# Fitting a minibinder to a cupin's histidine-rich loop

A histidine, with another just two residues along, marked the surface loop at the center of this binding site. The target was a cupin type-2 domain-containing protein from Haloferax sulfurifontis, and the binder was a helical miniprotein of 94 residues.

Target sequence: MVEHAALADLPPVMHASVFETDRPKTVRLRLEAGDEVPAHSHPGFDIVFHVVDGRMELTLDGETHEVAAGELMRFGGDRDISPRAPVDCSAVLVFAPTADD

Starting binder: SRSFRELVLRNVYDEEAREFAGRALDLIEEENGAEEAVERLSEEDMKELFRIFITTFNEVDDNEEYGSLEEQVEAFGEIFYEKYGEEFREILGR

Computed backbone of the complex, before any changes:
Amino acid sequence: MVEHAALADLPPVMHASVFETDRPKTVRLRLEAGDEVPAHSHPGFDIVFHVVDGRMELTLDGETHEVAAGELMRFGGDRDISPRAPVDCSAVLVFAPTADD
Amino acid sequence: SRSFRELVLRNVYDEEAREFAGRALDLIEEENGAEEAVERLSEEDMKELFRIFITTFNEVDDNEEYGSLEEQVEAFGEIFYEKYGEEFREILGR
Repeated sequence: MVEHAALADLPPVMHASVFETDRPKTVRLRLEAGDEVPAHSHPGFDIVFHVVDGRMELTLDGETHEVAAGELMRFGGDRDISPRAPVDCSAVLVFAPTADD
Repeated sequence: SRSFRELVLRNVYDEEAREFAGRALDLIEEENGAEEAVERLSEEDMKELFRIFITTFNEVDDNEEYGSLEEQVEAFGEIFYEKYGEEFREILGR
């Protein structure tokens, strides 16, 4: 099955599933300036984190990275992740099962 | 707690995920005195509880092995208390 989605069609909620399938699980994260998601993790997955609008401050195990529109990061889901929005921003996250788990 | 419950539910994806999250919240609040203790958490303690709660939630929600809501809620409880039971009690006792 092939799915096709436009980010502009997603509801204006903080987390929106991009596709119906969970393989891979794909989420659009939308934060308003000042928003923060407290630290948490995604055991068993690697995460591709692609900022599409604005910029985010992404704290991984206490270390903060600034990720601007057009930039990506990849990291293990076993890390604590806390995204923070210094400005209105959005990102697309892809969750890939960790090989050799 | 209304405050912790609101924090969790704001951060889940859709109505199915909110139903699971609601059931998981009910489960951790069932212990004697836990509902009142969760309601009184400081912001810092709420973030600590959020970490262990959401990490457990993600582990279960991301796992294809659990085919029903009842299986998800049961798995949540088993994992949460096995991995974080001590930490949960410490958070509530502060």

All structures and binding outcomes described here were predicted by computer rather than measured.

In the starting model, the binder's fourth helix lay along the target loop from Glu36 to Pro43, which carried His40 and His42, and reached target Lys25 and Phe45. The first helix and the loop after it met the target around Met14 and His15. At each step, a script made one or more swaps in the current lead, the best binder up to that point.

## Step 1: Glu59Trp

Glu59Trp was strongly disfavored by the calculation. The glutamate, on the fourth helix, had only grazed target Pro43, yet with tryptophan the binder could not be placed reliably. The large ring may have crowded the loop, but so slight a contact left the cause uncertain.

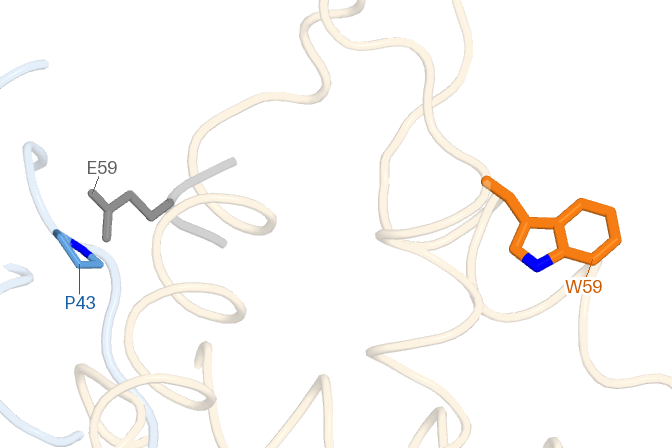
Glu59Trp near target Pro43, overlaid on the earlier pose, with the old side chain gray, the new one orange and the target blue. Throughout, dashed lines are the polar contacts of just the one model drawn; the discussion ignores those that don't recur across predictions.

## Step 2: Asn11Ser + Tyr13Trp + Phe50Tyr

Asn11Ser + Tyr13Trp + Phe50Tyr was predicted to be harmless but no improvement, and was not kept. Binder position 11 traded packing against target His15 for a backbone hydrogen bond to it. The loop tryptophan retained target His15 and reached Ala16, but left Lys25 and Val27. On the fourth helix, tyrosine covered target Val37, Pro38 and His40 just as the similarly shaped phenylalanine had.

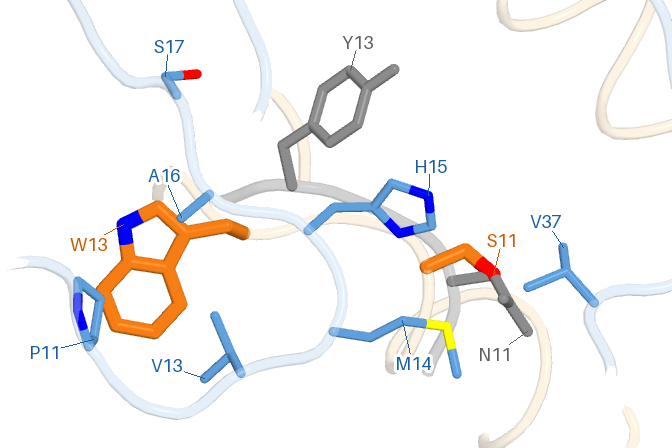
Tyr13Trp and Asn11Ser beside target Met14, His15, Ala16 and Ser17.

## Step 3: Phe50Leu + Thr55Ile + Asp62Trp

Together, Phe50Leu + Thr55Ile + Asp62Trp were predicted to weaken binding greatly, and no dependable pose emerged. The fourth helix gave up its ring against the target loop, a threonine that hydrogen-bonded to target Ser41, and a salt bridge to target Lys25. Their separate costs could not be assigned.

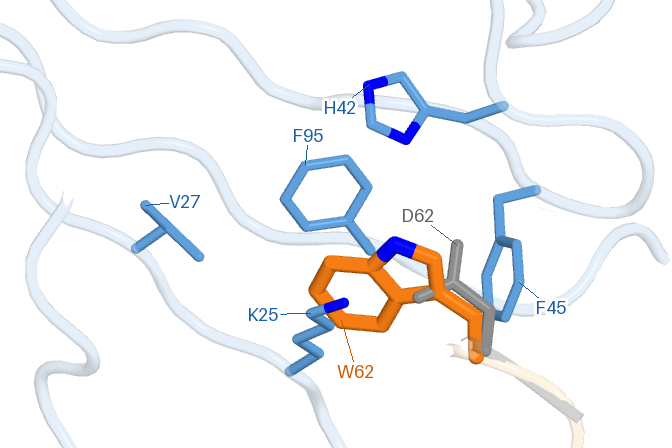
Asp62Trp overlaid on the earlier pose, among target Lys25, Val27, His42, Phe45 and Phe95.

## Step 4: Leu7Phe + Phe50Leu + Glu64Gln

Leu7Phe + Phe50Leu + Glu64Gln was expected to reduce affinity. Binder Leu7 and Phe50 had both rested on target Pro38, while binder Glu64 had paired with target Arg23. Reshaped packing or the lost charge could have contributed, but the new complex was too uncertain to interpret.

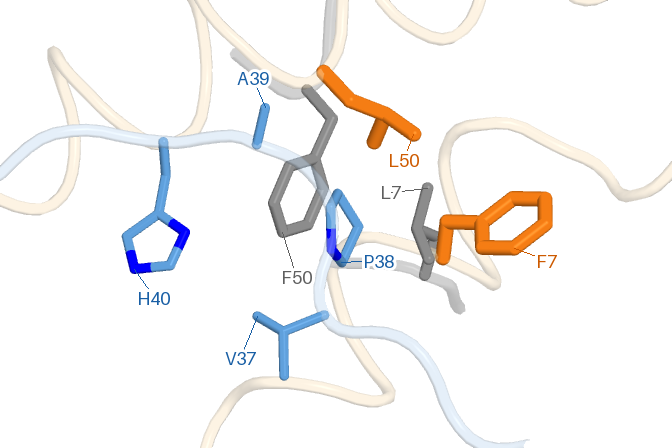
Phe50Leu and Leu7Phe with target Val37, Pro38, Ala39 and His40.

## Step 5: Asn58Arg

Asn58Arg was predicted to be harmful. From the fourth helix, asparagine had hydrogen-bonded to target His42 and the backbone of Ser41. Arginine bonded to target His40 and His42 but lost the backbone link, suggesting that the short amide fitted this loop better than a long, charged chain.

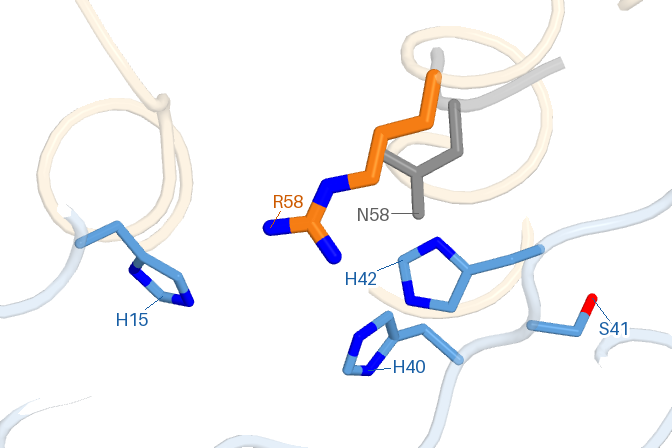
Asn58Arg with target His15, His40, Ser41 and His42.

## Step 6: Arg10Tyr

Arg10Tyr left the expected affinity about the same, so the starting binder remained the current lead. Both side chains reached from the first helix to lie against target Met14. Tyrosine also hydrogen-bonded to target Asp35, without evident benefit.

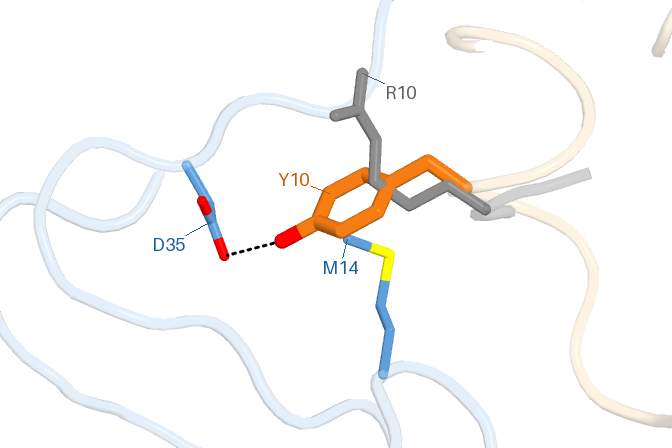
Arg10Tyr beside target Met14 and Asp35.

## Step 7: Phe50Trp

With Phe50Trp, binding was predicted to weaken sharply. Phenylalanine had nestled against target Val37, Pro38 and His40, whereas tryptophan yielded no trustworthy arrangement. Its double ring was plausibly too broad for a site that had accepted tyrosine.

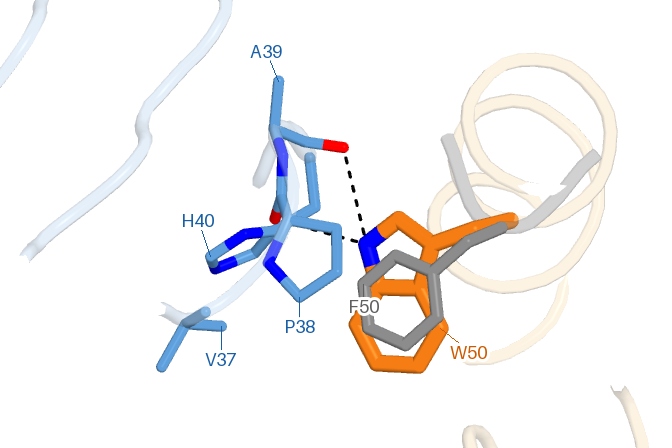
Phe50Trp with the target segment from Val37 to His40.

## Step 8: Phe50Met

Phe50Met was heavily disfavored by the calculation, and the binder's placement became uncertain. Methionine is hydrophobic but flexible, and it probably could not replace the flat face that phenylalanine had presented to target Pro38 and His40.

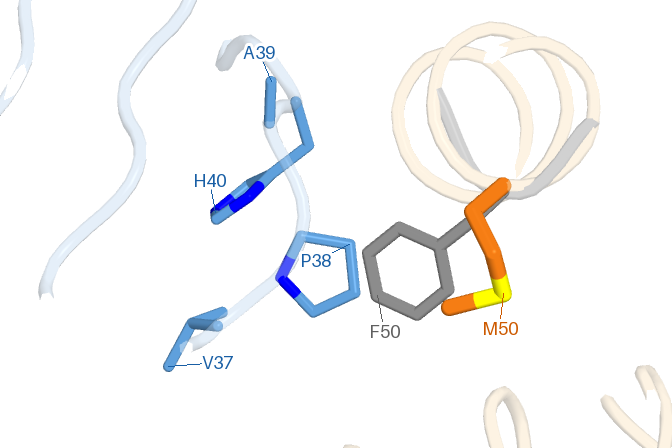
Phe50Met beside target Val37, Pro38, Ala39 and His40.

## Step 9: Asp62Leu

Asp62Leu was predicted to strengthen binding, and the variant became the current lead. Aspartate, at the end of the fourth helix, had formed a salt bridge with target Lys25 while touching Phe45. Leucine packed against both and added target His42. Rings and the hydrocarbon stem of a lysine can form a largely nonpolar patch, where leucine presumably offered more than a carboxylate that had to shed water.

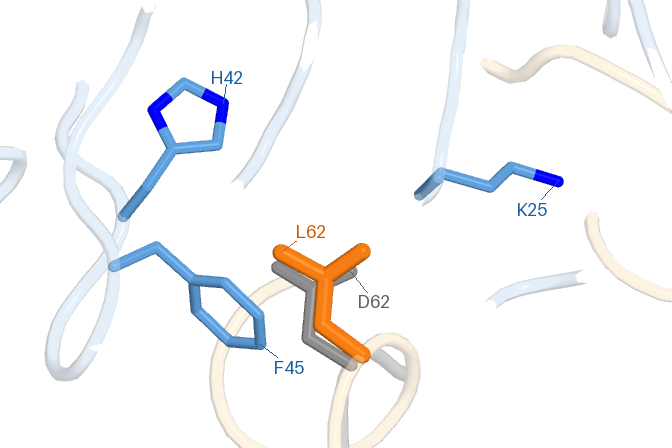
Asp62Leu among target Lys25, His42 and Phe45.

## Step 10: Val12Ala

Val12Ala was favored by the calculation and carried forward. Neither side chain at this loop position did more than brush target His15, so direct contacts did not explain the gain. Binder Asn11 acquired a hydrogen bond to that histidine, perhaps because a smaller neighbor let the chain settle differently.

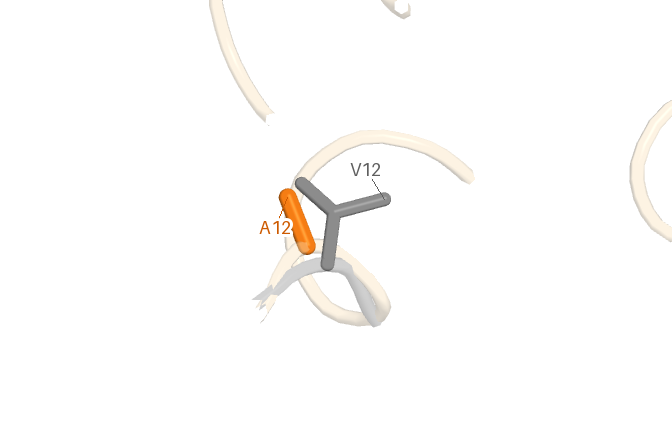
Val12Ala, with no target residue near enough to be drawn.

## Step 11: Arg10Met + Asn11Gln + Arg51Tyr

Arg10Met + Asn11Gln + Arg51Tyr was expected to enhance affinity, and all three swaps entered the current lead. Methionine gave up a salt bridge that arginine had by then formed with target Asp35, but it stayed against Met14 and made a backbone hydrogen bond to His15. Glutamine packed against that histidine without asparagine's hydrogen bond.

On the fourth helix, tyrosine retained target Ala39 and Asp80, adding contact with His40 and a hydrogen bond to Asp80. Elsewhere, binder Tyr13 reached target Ser17, and binder Leu62 reached target Phe95. No single swap could be given the credit.

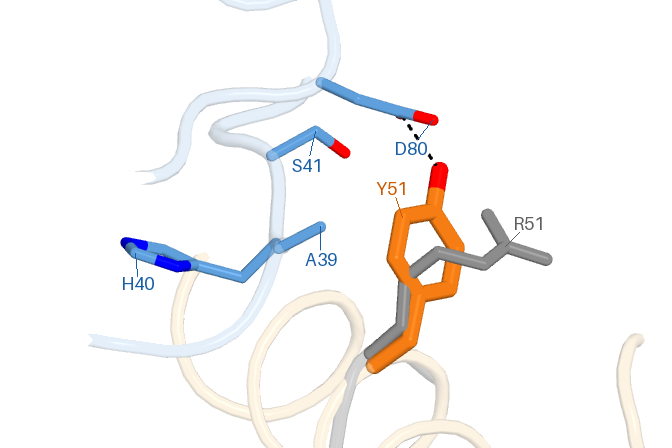
Arg51Tyr with target Ala39, His40, Ser41 and Asp80.

## Step 12: Tyr51Ile + Asn58Arg + Glu64Lys

The combination Tyr51Ile + Asn58Arg + Glu64Lys was predicted to be very harmful. Isoleucine kept only target Ala39, arginine again lost the bond to the target's Ser41 backbone, and lysine put a positive charge beside target Arg23 in place of a salt bridge. Binder Gln11 and Tyr13 also lost packing along the target's His15 strand. New contacts, including a salt bridge from binder Arg2 to target Asp35, evidently did not compensate.

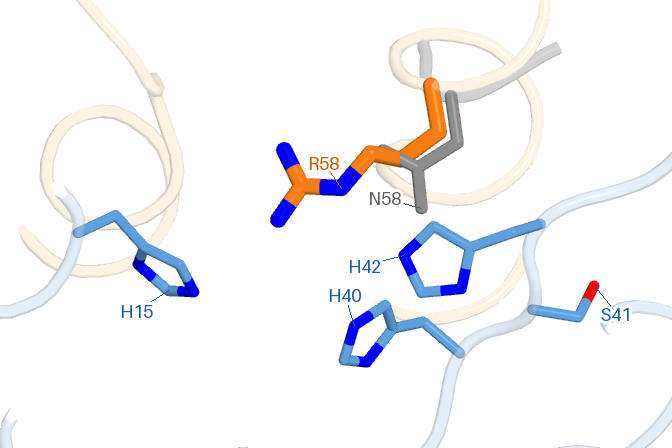
Asn58Arg beside target His15, His40, Ser41 and His42.

## Step 13: Lys47Val + Thr55Val + Leu62Ala

Lys47Val + Thr55Val + Leu62Ala was expected to reduce affinity substantially. Binder position 47 still touched target Pro38. At position 55, valine matched threonine in size but lacked its hydroxyl, and the hydrogen bonds to target Ser41 disappeared. Alanine reached only target Phe45 in the patch that leucine had filled. Either loss could have mattered.

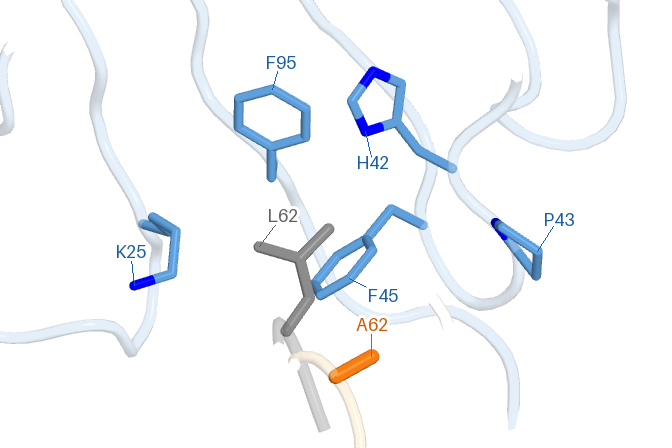
Leu62Ala with target Lys25, His42, Pro43, Phe45 and Phe95.

## Step 14: Leu62Asp

Leu62Asp, a return to the original residue, was predicted to weaken binding. Binder Asp61 and Asp62 formed salt bridges with target Lys25, as did binder Lys47 with target Glu36, but position 62 lost target His42 and Phe95. As in step 9, nonpolar packing appeared to outweigh charge pairing here.

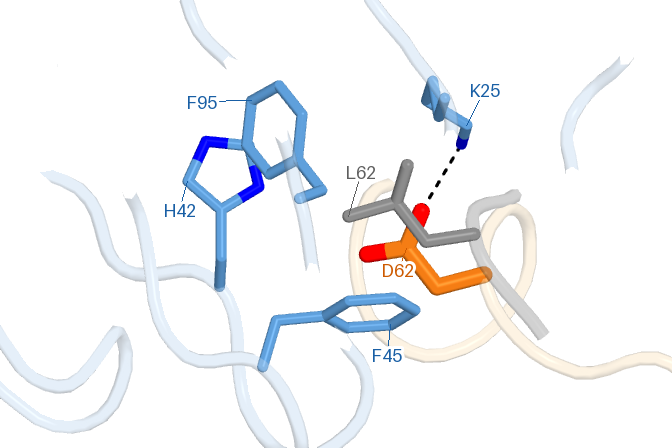
Leu62Asp among target Lys25, His42, Phe45 and Phe95.

## Step 15: Phe50Ile + Asn58Ser + Leu62His

Phe50Ile + Asn58Ser + Leu62His was strongly disfavored by the calculation. The swaps removed the ring against target Pro38, shortened the partner of target Ser41 and His42, and made the residue facing target Phe45 more polar. No reliable complex remained to show which mattered most.

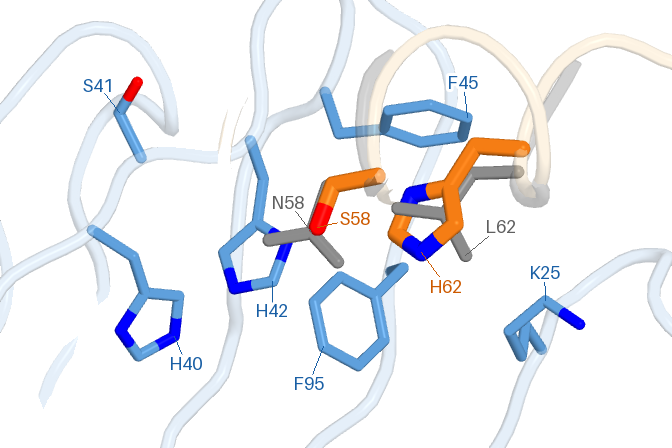
Leu62His and Asn58Ser with target Lys25, His40, Ser41, His42, Phe45 and Phe95.

## Step 16: Tyr13Trp + Asn58Tyr + Leu62Phe

For Tyr13Trp + Asn58Tyr + Leu62Phe, the prediction was much weaker binding, and the binder shifted on the target. Tryptophan found no steady partner where tyrosine had spanned the target strands. The new tyrosine merely skimmed target His15, and binder Thr55 lost a hydrogen bond to target Ser41. Phenylalanine still met target Lys25, Phe45 and Phe95. The combined bulk may have been too much for the original fit.

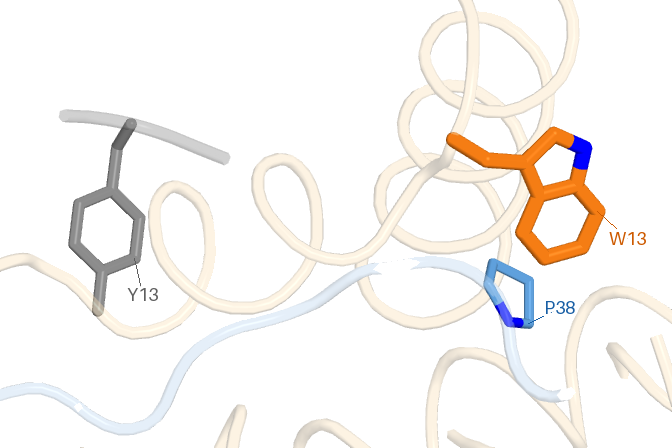
Tyr13Trp near target Pro38, with the old binder overlaid on the new pose.

## Step 17: Met10Phe

Met10Phe was predicted to be harmful. The backbone hydrogen bond to target His15 survived, but packing against target Met14 vanished, and binder Gln11 lost its contact with the histidine. Tyrosine had been tolerated here in an earlier binder, so the likely problem was local fit rather than rings in general.

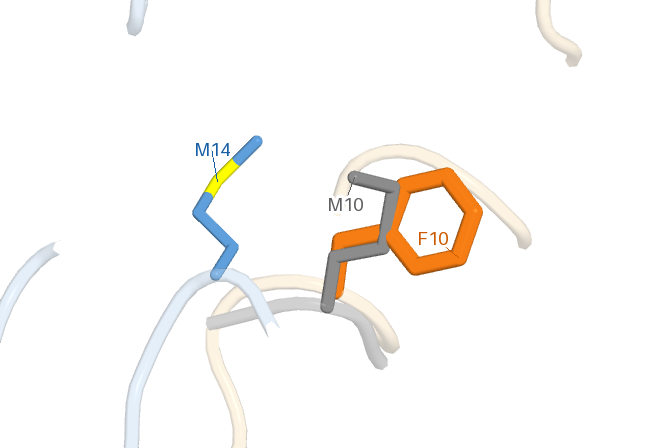
Met10Phe beside target Met14.

## Step 18: Phe50Ile

Phe50Ile alone was expected to reduce affinity greatly. Isoleucine held target Pro38 but lost Val37 and His40, and binder Lys47 and Tyr13 also shed contacts. A short, branched side chain apparently could not span the surface that the ring had covered.

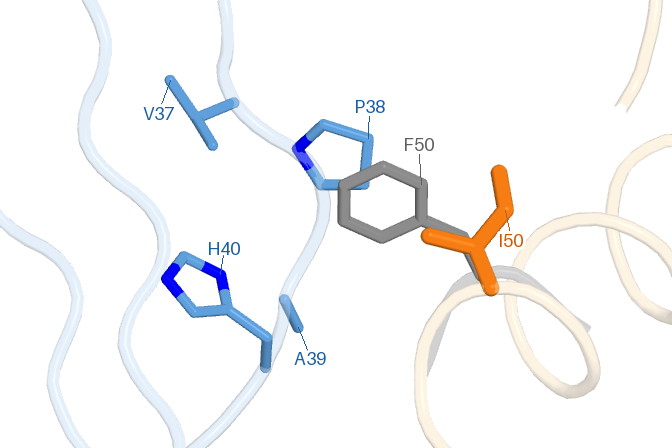
Phe50Ile with target Val37, Pro38, Ala39 and His40.

## The resulting binder and the target's preferences

The best design was the one reached at step 11, carrying Arg10Met + Asn11Gln + Val12Ala + Arg51Tyr + Asp62Leu. The calculation favored it strongly over the start and modelled its interface with confidence.

Final binder: SRSFRELVLMQAYDEEAREFAGRALDLIEEENGAEEAVERLSEEDMKELFYIFITTFNEVDLNEEYGSLEEQVEAFGEIFYEKYGEEFREILGR

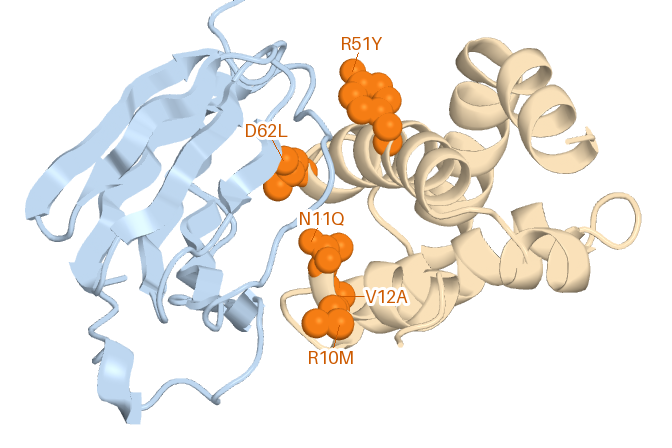
The final complex, with the target pale blue, the binder pale orange and the side chains that differ from the start as orange spheres.

The predictions favored a helix that matched the histidine loop in both shape and hydrogen bonding. The clearest preferences were phenylalanine at binder position 50, against target Val37, Pro38 and His40; asparagine at 58, bonded to target Ser41 and His42; and leucine at 62, among target Lys25, His42, Phe45 and Phe95. Alanine was also preferred to valine at binder position 12, probably indirectly.

Less directly, combined swaps supported tyrosine at binder position 51 for target His40 and Asp80, threonine at 55 for target Ser41, and a negative charge at 64 for target Arg23. Binder Met10, Gln11 and Tyr13 supplied a second contact area around target His15.

The predictions argued against tryptophan or a nonaromatic side chain at binder position 50, phenylalanine in place of methionine at 10, arginine at 58 and tryptophan at 59. They also disfavored trading the leucine's packing at 62 for a salt bridge.